# Minibinder mutations against a Sebaldella flavodoxin-like protein

The target is a flavodoxin-like domain-containing protein from Sebaldella, or possibly one domain of it.

Target sequence: MKILIVYYSFEGSCKYVAEEISKNLNAEILELKPKTDVKTKGILKYVFGGKQAFSNEKPELLPLEKNINSYDFIFLGTPVWAWNYAPALKTFFSEHKIKEKKMALFCCSGGGKGKTLENMKKELCENEVMGEMEFVNVLKQTKYNMEAAVGNWVDNIMETF

Starting binder: SEEYEEYLEGLFYLIVDASGDVTAEELVGMSDDDADAFFRRFARDLGFSDAEARAFVEAAREAWRYMRRNQ

This is the structural model for those sequences.
Amino acid sequence: MKILIVYYSFEGSCKYVAEEISKNLNAEILELKPKTDVKTKGILKYVFGGKQAFSNEKPELLPLEKNINSYDFIFLGTPVWAWNYAPALKTFFSEHKIKEKKMALFCCSGGGKGKTLENMKKELCENEVMGEMEFVNVLKQTKYNMEAAVGNWVDNIMETF
Amino acid sequence: SEEYEEYLEGLFYLIVDASGDVTAEELVGMSDDDADAFFRRFARDLGFSDAEARAFVEAAREAWRYMRRNQ
Repeated sequence: MKILIVYYSFEGSCKYVAEEISKNLNAEILELKPKTDVKTKGILKYVFGGKQAFSNEKPELLPLEKNINSYDFIFLGTPVWAWNYAPALKTFFSEHKIKEKKMALFCCSGGGKGKTLENMKKELCENEVMGEMEFVNVLKQTKYNMEAAVGNWVDNIMETF
Repeated sequence: SEEYEEYLEGLFYLIVDASGDVTAEELVGMSDDDADAFFRRFARDLGFSDAEARAFVEAAREAWRYMRRNQ
């Protein structure tokens, strides 16, 4: 079974989780990379235009370096921004349709995930979502705690196979 | 005003989530001077212009005060 971990990360939390999943499963990684500074523009859009202006942003992504359709199982990870998945994922969903895949979803937050995972599942309704997880304050946790949290979650998902 | 309170709460968590440096609890627990310094550093690290930084810090401090009152 070929496993891919797709994520966007800004401050490093989702990167950390993705790397830990890869260590557990020997899975390949694909980082979503916006062409422009999504964080700066997004925050200012929120300040001046509120949640709706922020939510309408679809940043251009650098070309993906892997063919997502060649993998059997996909992990998809996002930071939580304004109660939702990051704008980079909005672009990803519109440009890279994923269908009939088994998936697991995760988000990295400061404790306010809102509807992030729910909204991701809506975008991915043509797939089988096998698990979902919020990882809170990832960069403030001990390595031991994060290794255990990710390992347990991954084991739970793989057990359902 | 319920809509505005949602805006303030959303901004607060956006800052926490985007920073990676603090938990929500840590930020709410800062002194006024420490919170102000944090928001100014955040704006500086993101490369905001002077005008952008002033607008951001003003909004961030209002969101921060709101969250302190409602903790």

Every structure and binding effect described here is a computed prediction, with no measurement behind it.

## Design 1: S to A at position 19

What does removing a hydroxyl from the binder's first helix do?

Result: Predicted binding is essentially unchanged, and the starting design remains the incumbent. Both S19 and A19 only graze target E11, so the hydroxyl probably contributes little. The backbone hydrogen bond from binder L11 to target Y46 disappears without evident cost.

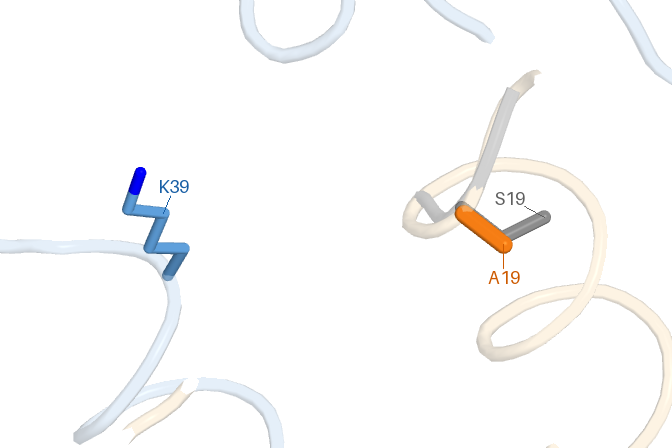
S to A at position 19, with the old side chain gray, the new one orange and target K39 blue. Dashes in these pictures mark polar contacts in a single prediction; the text goes by what most predictions agree on, which may be fewer bonds.

## Design 2: Y to Q at position 7

How does an amide fare in place of this helix 1 ring?

Result: The predicted loss is large. Binder Y7 lies against target Y46, V47 and G50 and hydrogen-bonds to Y46 and the V47 backbone. With Q7, the binder cannot be placed reliably, suggesting that the broad ring helps anchor it.

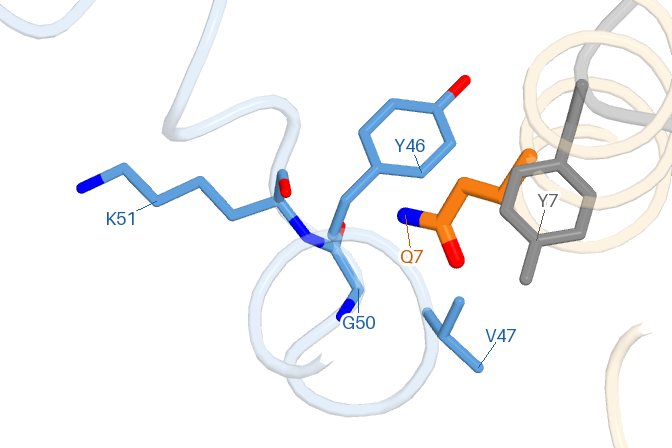
Y to Q at position 7, beside target Y46, V47, G50 and K51.

## Design 3: D to S at position 17, A to V at 18, S to Q at 19, F to H at 42

What follows from three mutations in helix 1 and one in helix 3?

Result: A predicted gain makes this the incumbent. Binder D17 touches target S109 and bonds to the G110 backbone, whereas S17 bonds to the V80 backbone. Position 18 trades target K39 for F10 and W81. Binder Q19 still only skims target E11, and H42 gives up the contact with target I43. Nestling valine against aromatic rings plausibly helps, but no mutation can be credited individually.

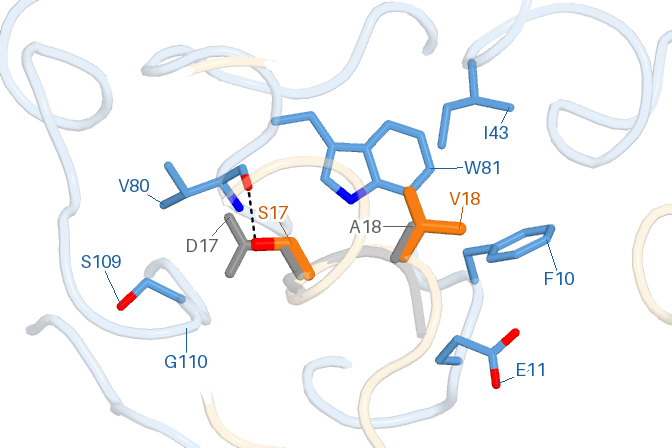
D to S at position 17 and A to V at 18, among target F10, V80, W81, S109 and G110.

## Design 4: D to E at position 21, V to I at 22, L to T at 46, F to N at 48

How does the binder respond to mutating three loop residues and position 46 in helix 3?

Result: The combination is predicted to be damaging. Binder N48 barely reaches the target, where its predecessor rests on target I43 and L44. Position 46 exchanges target F10 and K39 for packing and a hydrogen bond with T40. Binder E21 reaches target L139, while I22 has no lasting partner. Lost hydrophobic packing may outweigh the additions.

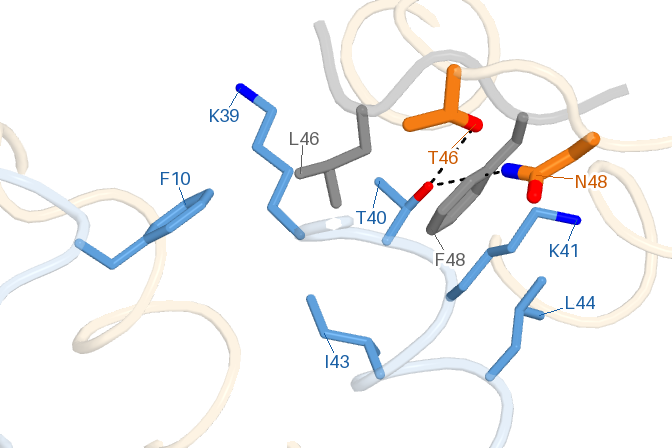
F to N at position 48 and L to T at 46, with target F10, K39, T40, I43 and L44.

## Design 5: G to L at position 10

What happens when this helix 1 glycine acquires a side chain?

Result: A large predicted loss follows. Binder G10 sits just within reach of target Y46 and W83, and the mutant has no dependable binding arrangement. There is probably too little room for leucine.

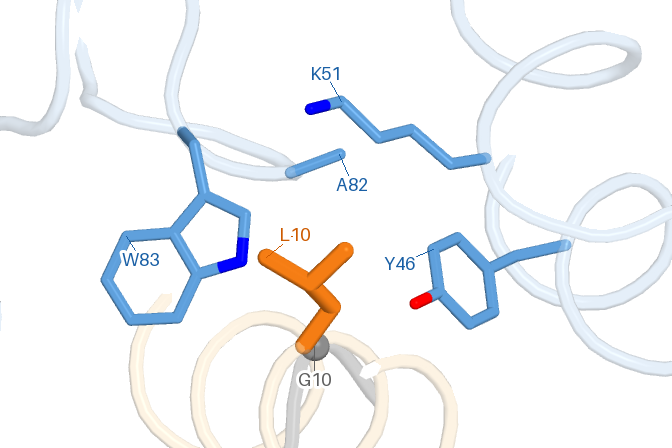
G to L at position 10, overlaid on the incumbent's pose near target Y46, K51, A82 and W83.

## Design 6: L to M at position 11, V to H at 18, E to G at 26, A to L at 55

What do these mutations across helices 1, 2 and 4 do together?

Result: They are predicted to be severely damaging. In the incumbent, L11 meets target Y46 and V47, V18 meets target F10 and W81, E26 forms a salt bridge with target K140, and A55 touches target F48. The mutant's placement is uncertain, so the lost charge and altered packing are both possible causes.

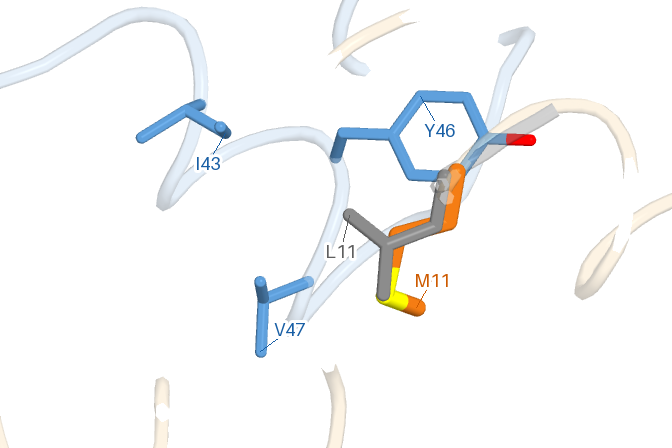
L to M at position 11, overlaid on the incumbent's pose beside target I43, Y46 and V47.

## Design 7: L to I at position 11

Does the branching of this helix 1 side chain matter?

Result: Yes, the mutation brings a large predicted loss. Binder L11 contacts target Y46 and V47, but I11 keeps only Y46, and binder Y7 loses its backbone hydrogen bond to that residue. Branching nearer the backbone may disturb how the helix sits.

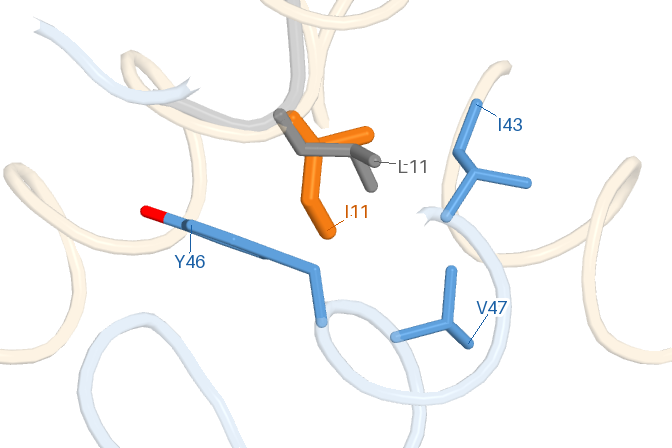
L to I at position 11, with target I43, Y46 and V47.

## Design 8: L to F at position 46

How does an aromatic ring fare at this helix 3 site?

Result: It is predicted to be advantageous and joins the incumbent. Binder L46 touches target F10 and K39, while F46 touches F10 and T40. Binder I15 also gains contact with target I43. The larger ring may fill the space beside target F10 more fully.

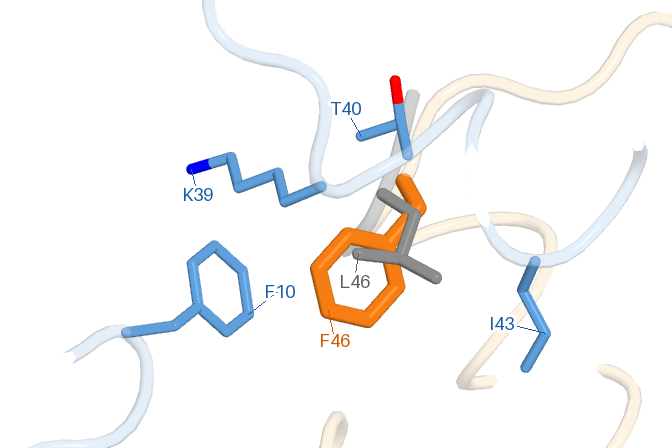
L to F at position 46, among target F10, K39, T40 and I43.

## Design 9: S to N at position 17

What comes of exchanging a hydroxyl for an amide in helix 1?

Result: This is a predicted gain, and it is carried forward. Binder S17 hydrogen-bonds to the backbone of target V80, and N17 extends that bonding to G110 and G111. A longer group with both donor and acceptor atoms seems suited to these loops. Meanwhile, binder Y13 leaves target W83 and picks up G112.

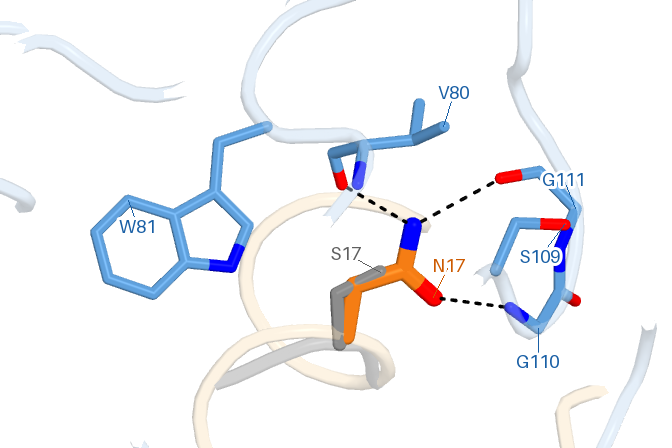
S to N at position 17, with target V80, W81, S109, G110 and G111.

## Design 10: W to H at position 64

What is the effect of a smaller ring in helix 4?

Result: The mutation is predicted to be tolerated, and the incumbent stays. Neither residue holds a steady contact with the target, which probably explains the indifference.

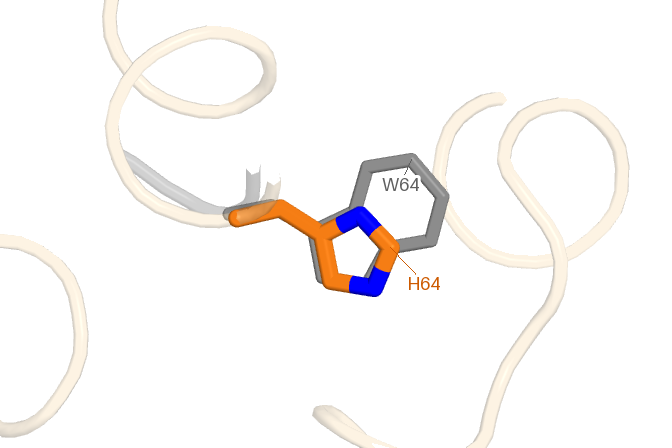
W to H at position 64, with no target residue near enough to draw.

## Design 11: D to E at position 36

Does lengthening an acidic side chain in helix 3 change anything?

Result: No appreciable change is predicted, and the mutation is not kept. The charge is conserved, and neither side chain engages the target consistently.

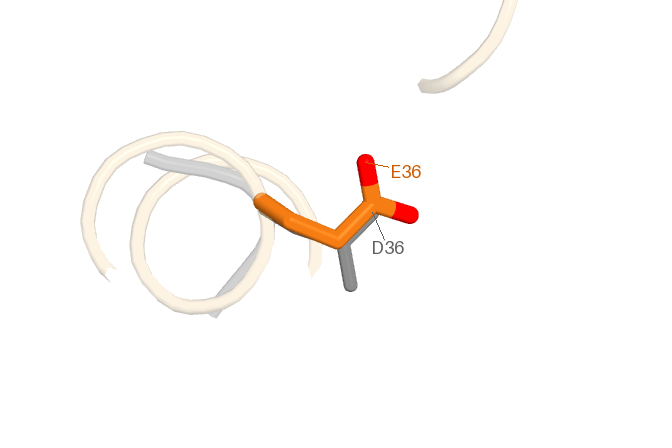
D to E at position 36, with no target residue in drawing range.

## Design 12: Y to I at position 7

How does a branched hydrophobic residue compare with tyrosine here in helix 1?

Result: It gives a predicted loss. Binder I7 retains the backbone hydrogen bond to target Y46 but loses the packing against Y46, V47 and G50 and the bond to V47. Binder L11 also loses its bond to target Y46. With glutamine faring poorly too, tyrosine's shape and hydroxyl may both matter.

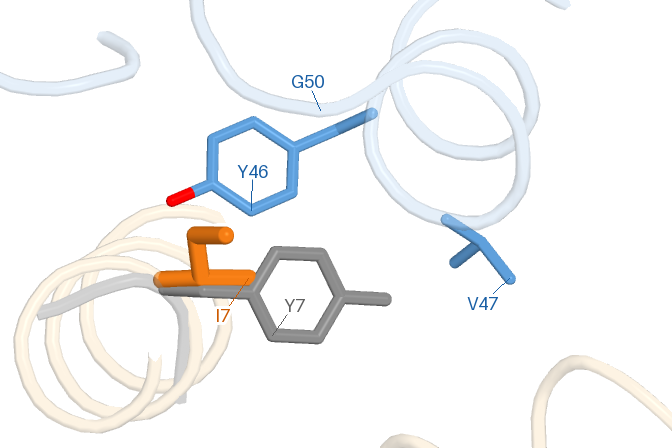
Y to I at position 7, beside target Y46, V47 and G50.

## Design 13: E to Y at position 6, E to M at 9, I to F at 15, A to W at 59

What follows from these mutations in helices 1 and 4?

Result: Together they cause a large predicted loss. In the incumbent, E6 and E9 lean on target W83, I15 on target I43, and A59 on target V47. The mutant yields no trustworthy pose. Crowding is plausible, but the responsible mutation is unknown.

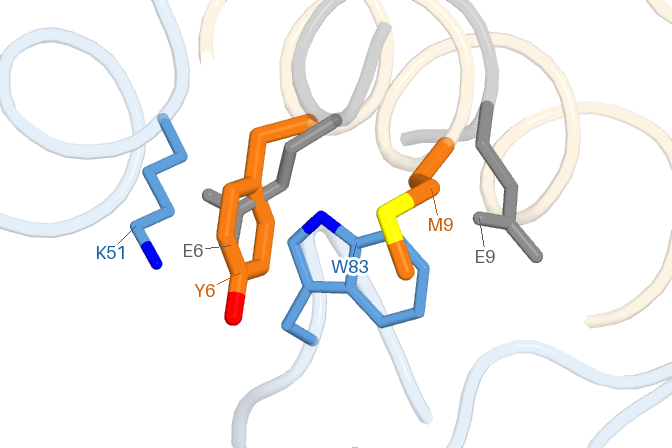
E to Y at position 6 and E to M at 9, overlaid on the incumbent's pose near target K51 and W83.

## Design 14: D to E at position 32

What does an extra methylene do at this helix 3 position?

Result: Predicted binding stays about level, leaving the incumbent in place. Neither acid has a stable target partner, so length probably matters little here.

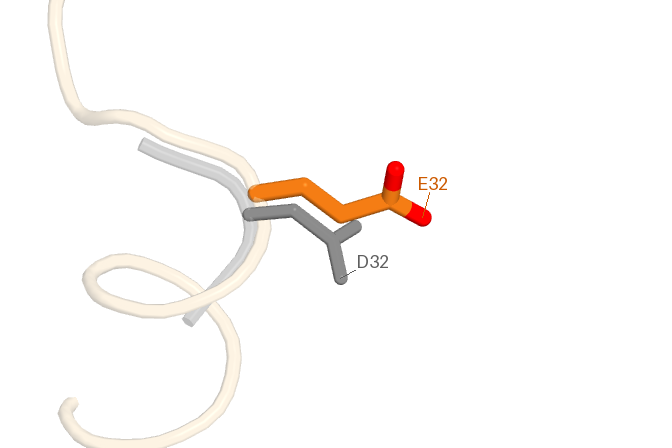
D to E at position 32, with no target residue close enough to show.

## Design 15: L to F at position 14, N to D at 17, T to S at 23, F to L at 48

How do two helix 1 mutations combine with two in loops?

Result: The set is predicted to be highly damaging. Binder F14 keeps target I43, Y46, F54 and W81 and adds G42 and A82. However, D17 hydrogen-bonds only to target G110, S23 merely brushes target N137 and K140, and L48 retains target L44 while losing K41 and I43. Binder V18 also shifts from target F10 to K39. Wider contact at one site apparently cannot offset the rest, though individual effects are unresolved.

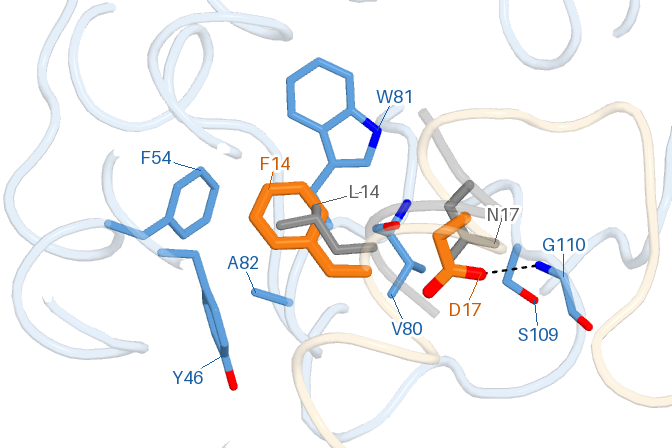
L to F at position 14 and N to D at 17, among target Y46, F54, V80, W81, A82 and G110.

## Design 16: L to I at position 11

How does this helix 1 mutation fare now that the binder carries F46 and N17?

Result: It is again a predicted loss, though a smaller one. Binder I11 keeps target Y46 but loses I43 and V47, and binder Y7 again loses its backbone bond to Y46. A new contact between binder V16 and target G110 apparently does not compensate.

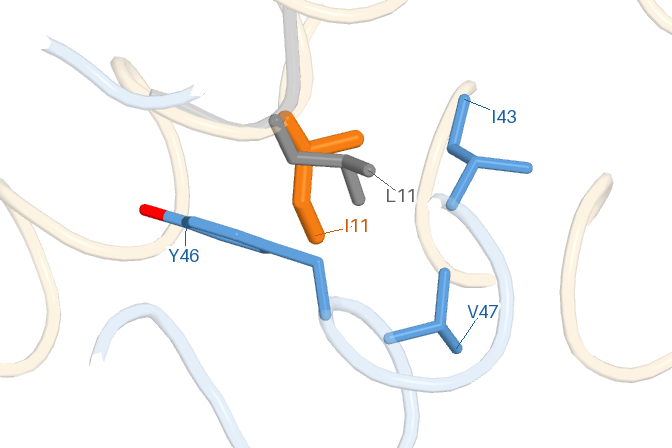
L to I at position 11, near target I43, Y46 and V47.

## Design 17: T to H at position 23

What does a ring do in the loop after helix 1?

Result: The predicted loss is large. Binder T23 rests against target N137 and K140, whereas H23 adds a hydrogen bond to N137 but leaves K140. Binder Y13 trades target G110 and G112 for W83, and binder N17 loses its bond to target G111. The bulkier residue may unsettle the hold on this glycine loop.

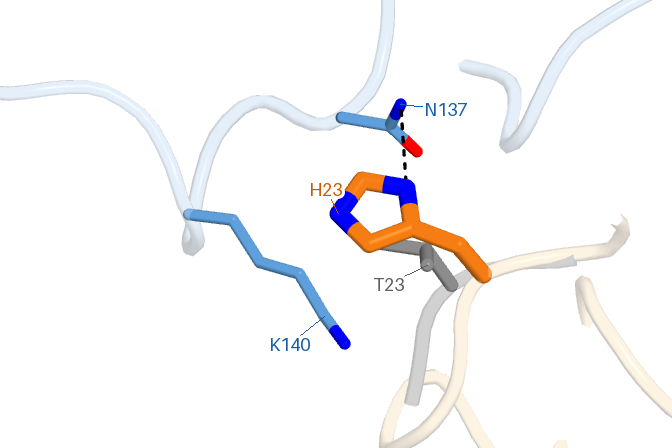
T to H at position 23, beside target N137 and K140.

## The final incumbent

Design 9 is the best overall, with a confidently modelled interface and a large predicted gain over the start. It carries D to N at position 17, A to V at 18, S to Q at 19, F to H at 42 and L to F at 46.

Final binder: SEEYEEYLEGLFYLIVNVQGDVTAEELVGMSDDDADAFFRRHARDFGFSDAEARAFVEAAREAWRYMRRNQ

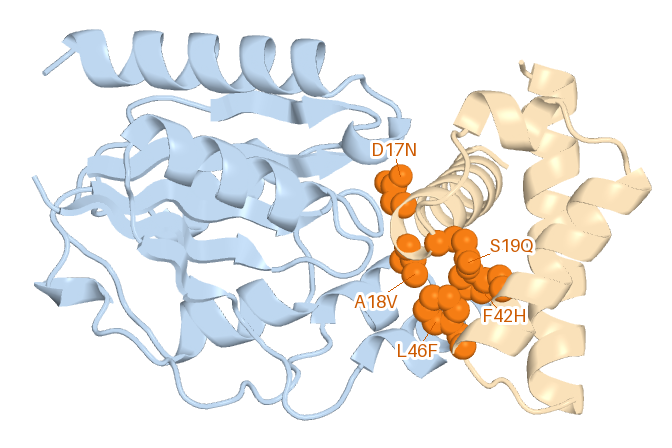
The final complex, with the target pale blue, the binder pale orange and side chains that differ from the start as orange spheres.

## What this target wants from a binder

The predictions favor an interface led by helix 1, with binder Y7, L11, L14 and I15 covering the hydrophobic surface around target I43, Y46 and V47. Tyrosine is preferred at position 7, leucine over isoleucine at 11, and glycine over leucine at 10. At position 17, they favor an amide that bonds to the backbone of target V80, G110 and G111.

Around this core, the predictions favor an aromatic ring at binder position 46, beside target F10, and compact threonine at 23. Binder V18, F48 and the salt-bridging E26 also look worth keeping, although they change only in combinations.

Predicted binding suffers with added bulk at positions 10 and 23, and in designs that gain a hydrogen bond while giving up packing. The mutations tried away from the interface, at binder positions 32, 36 and 64, make little predicted difference.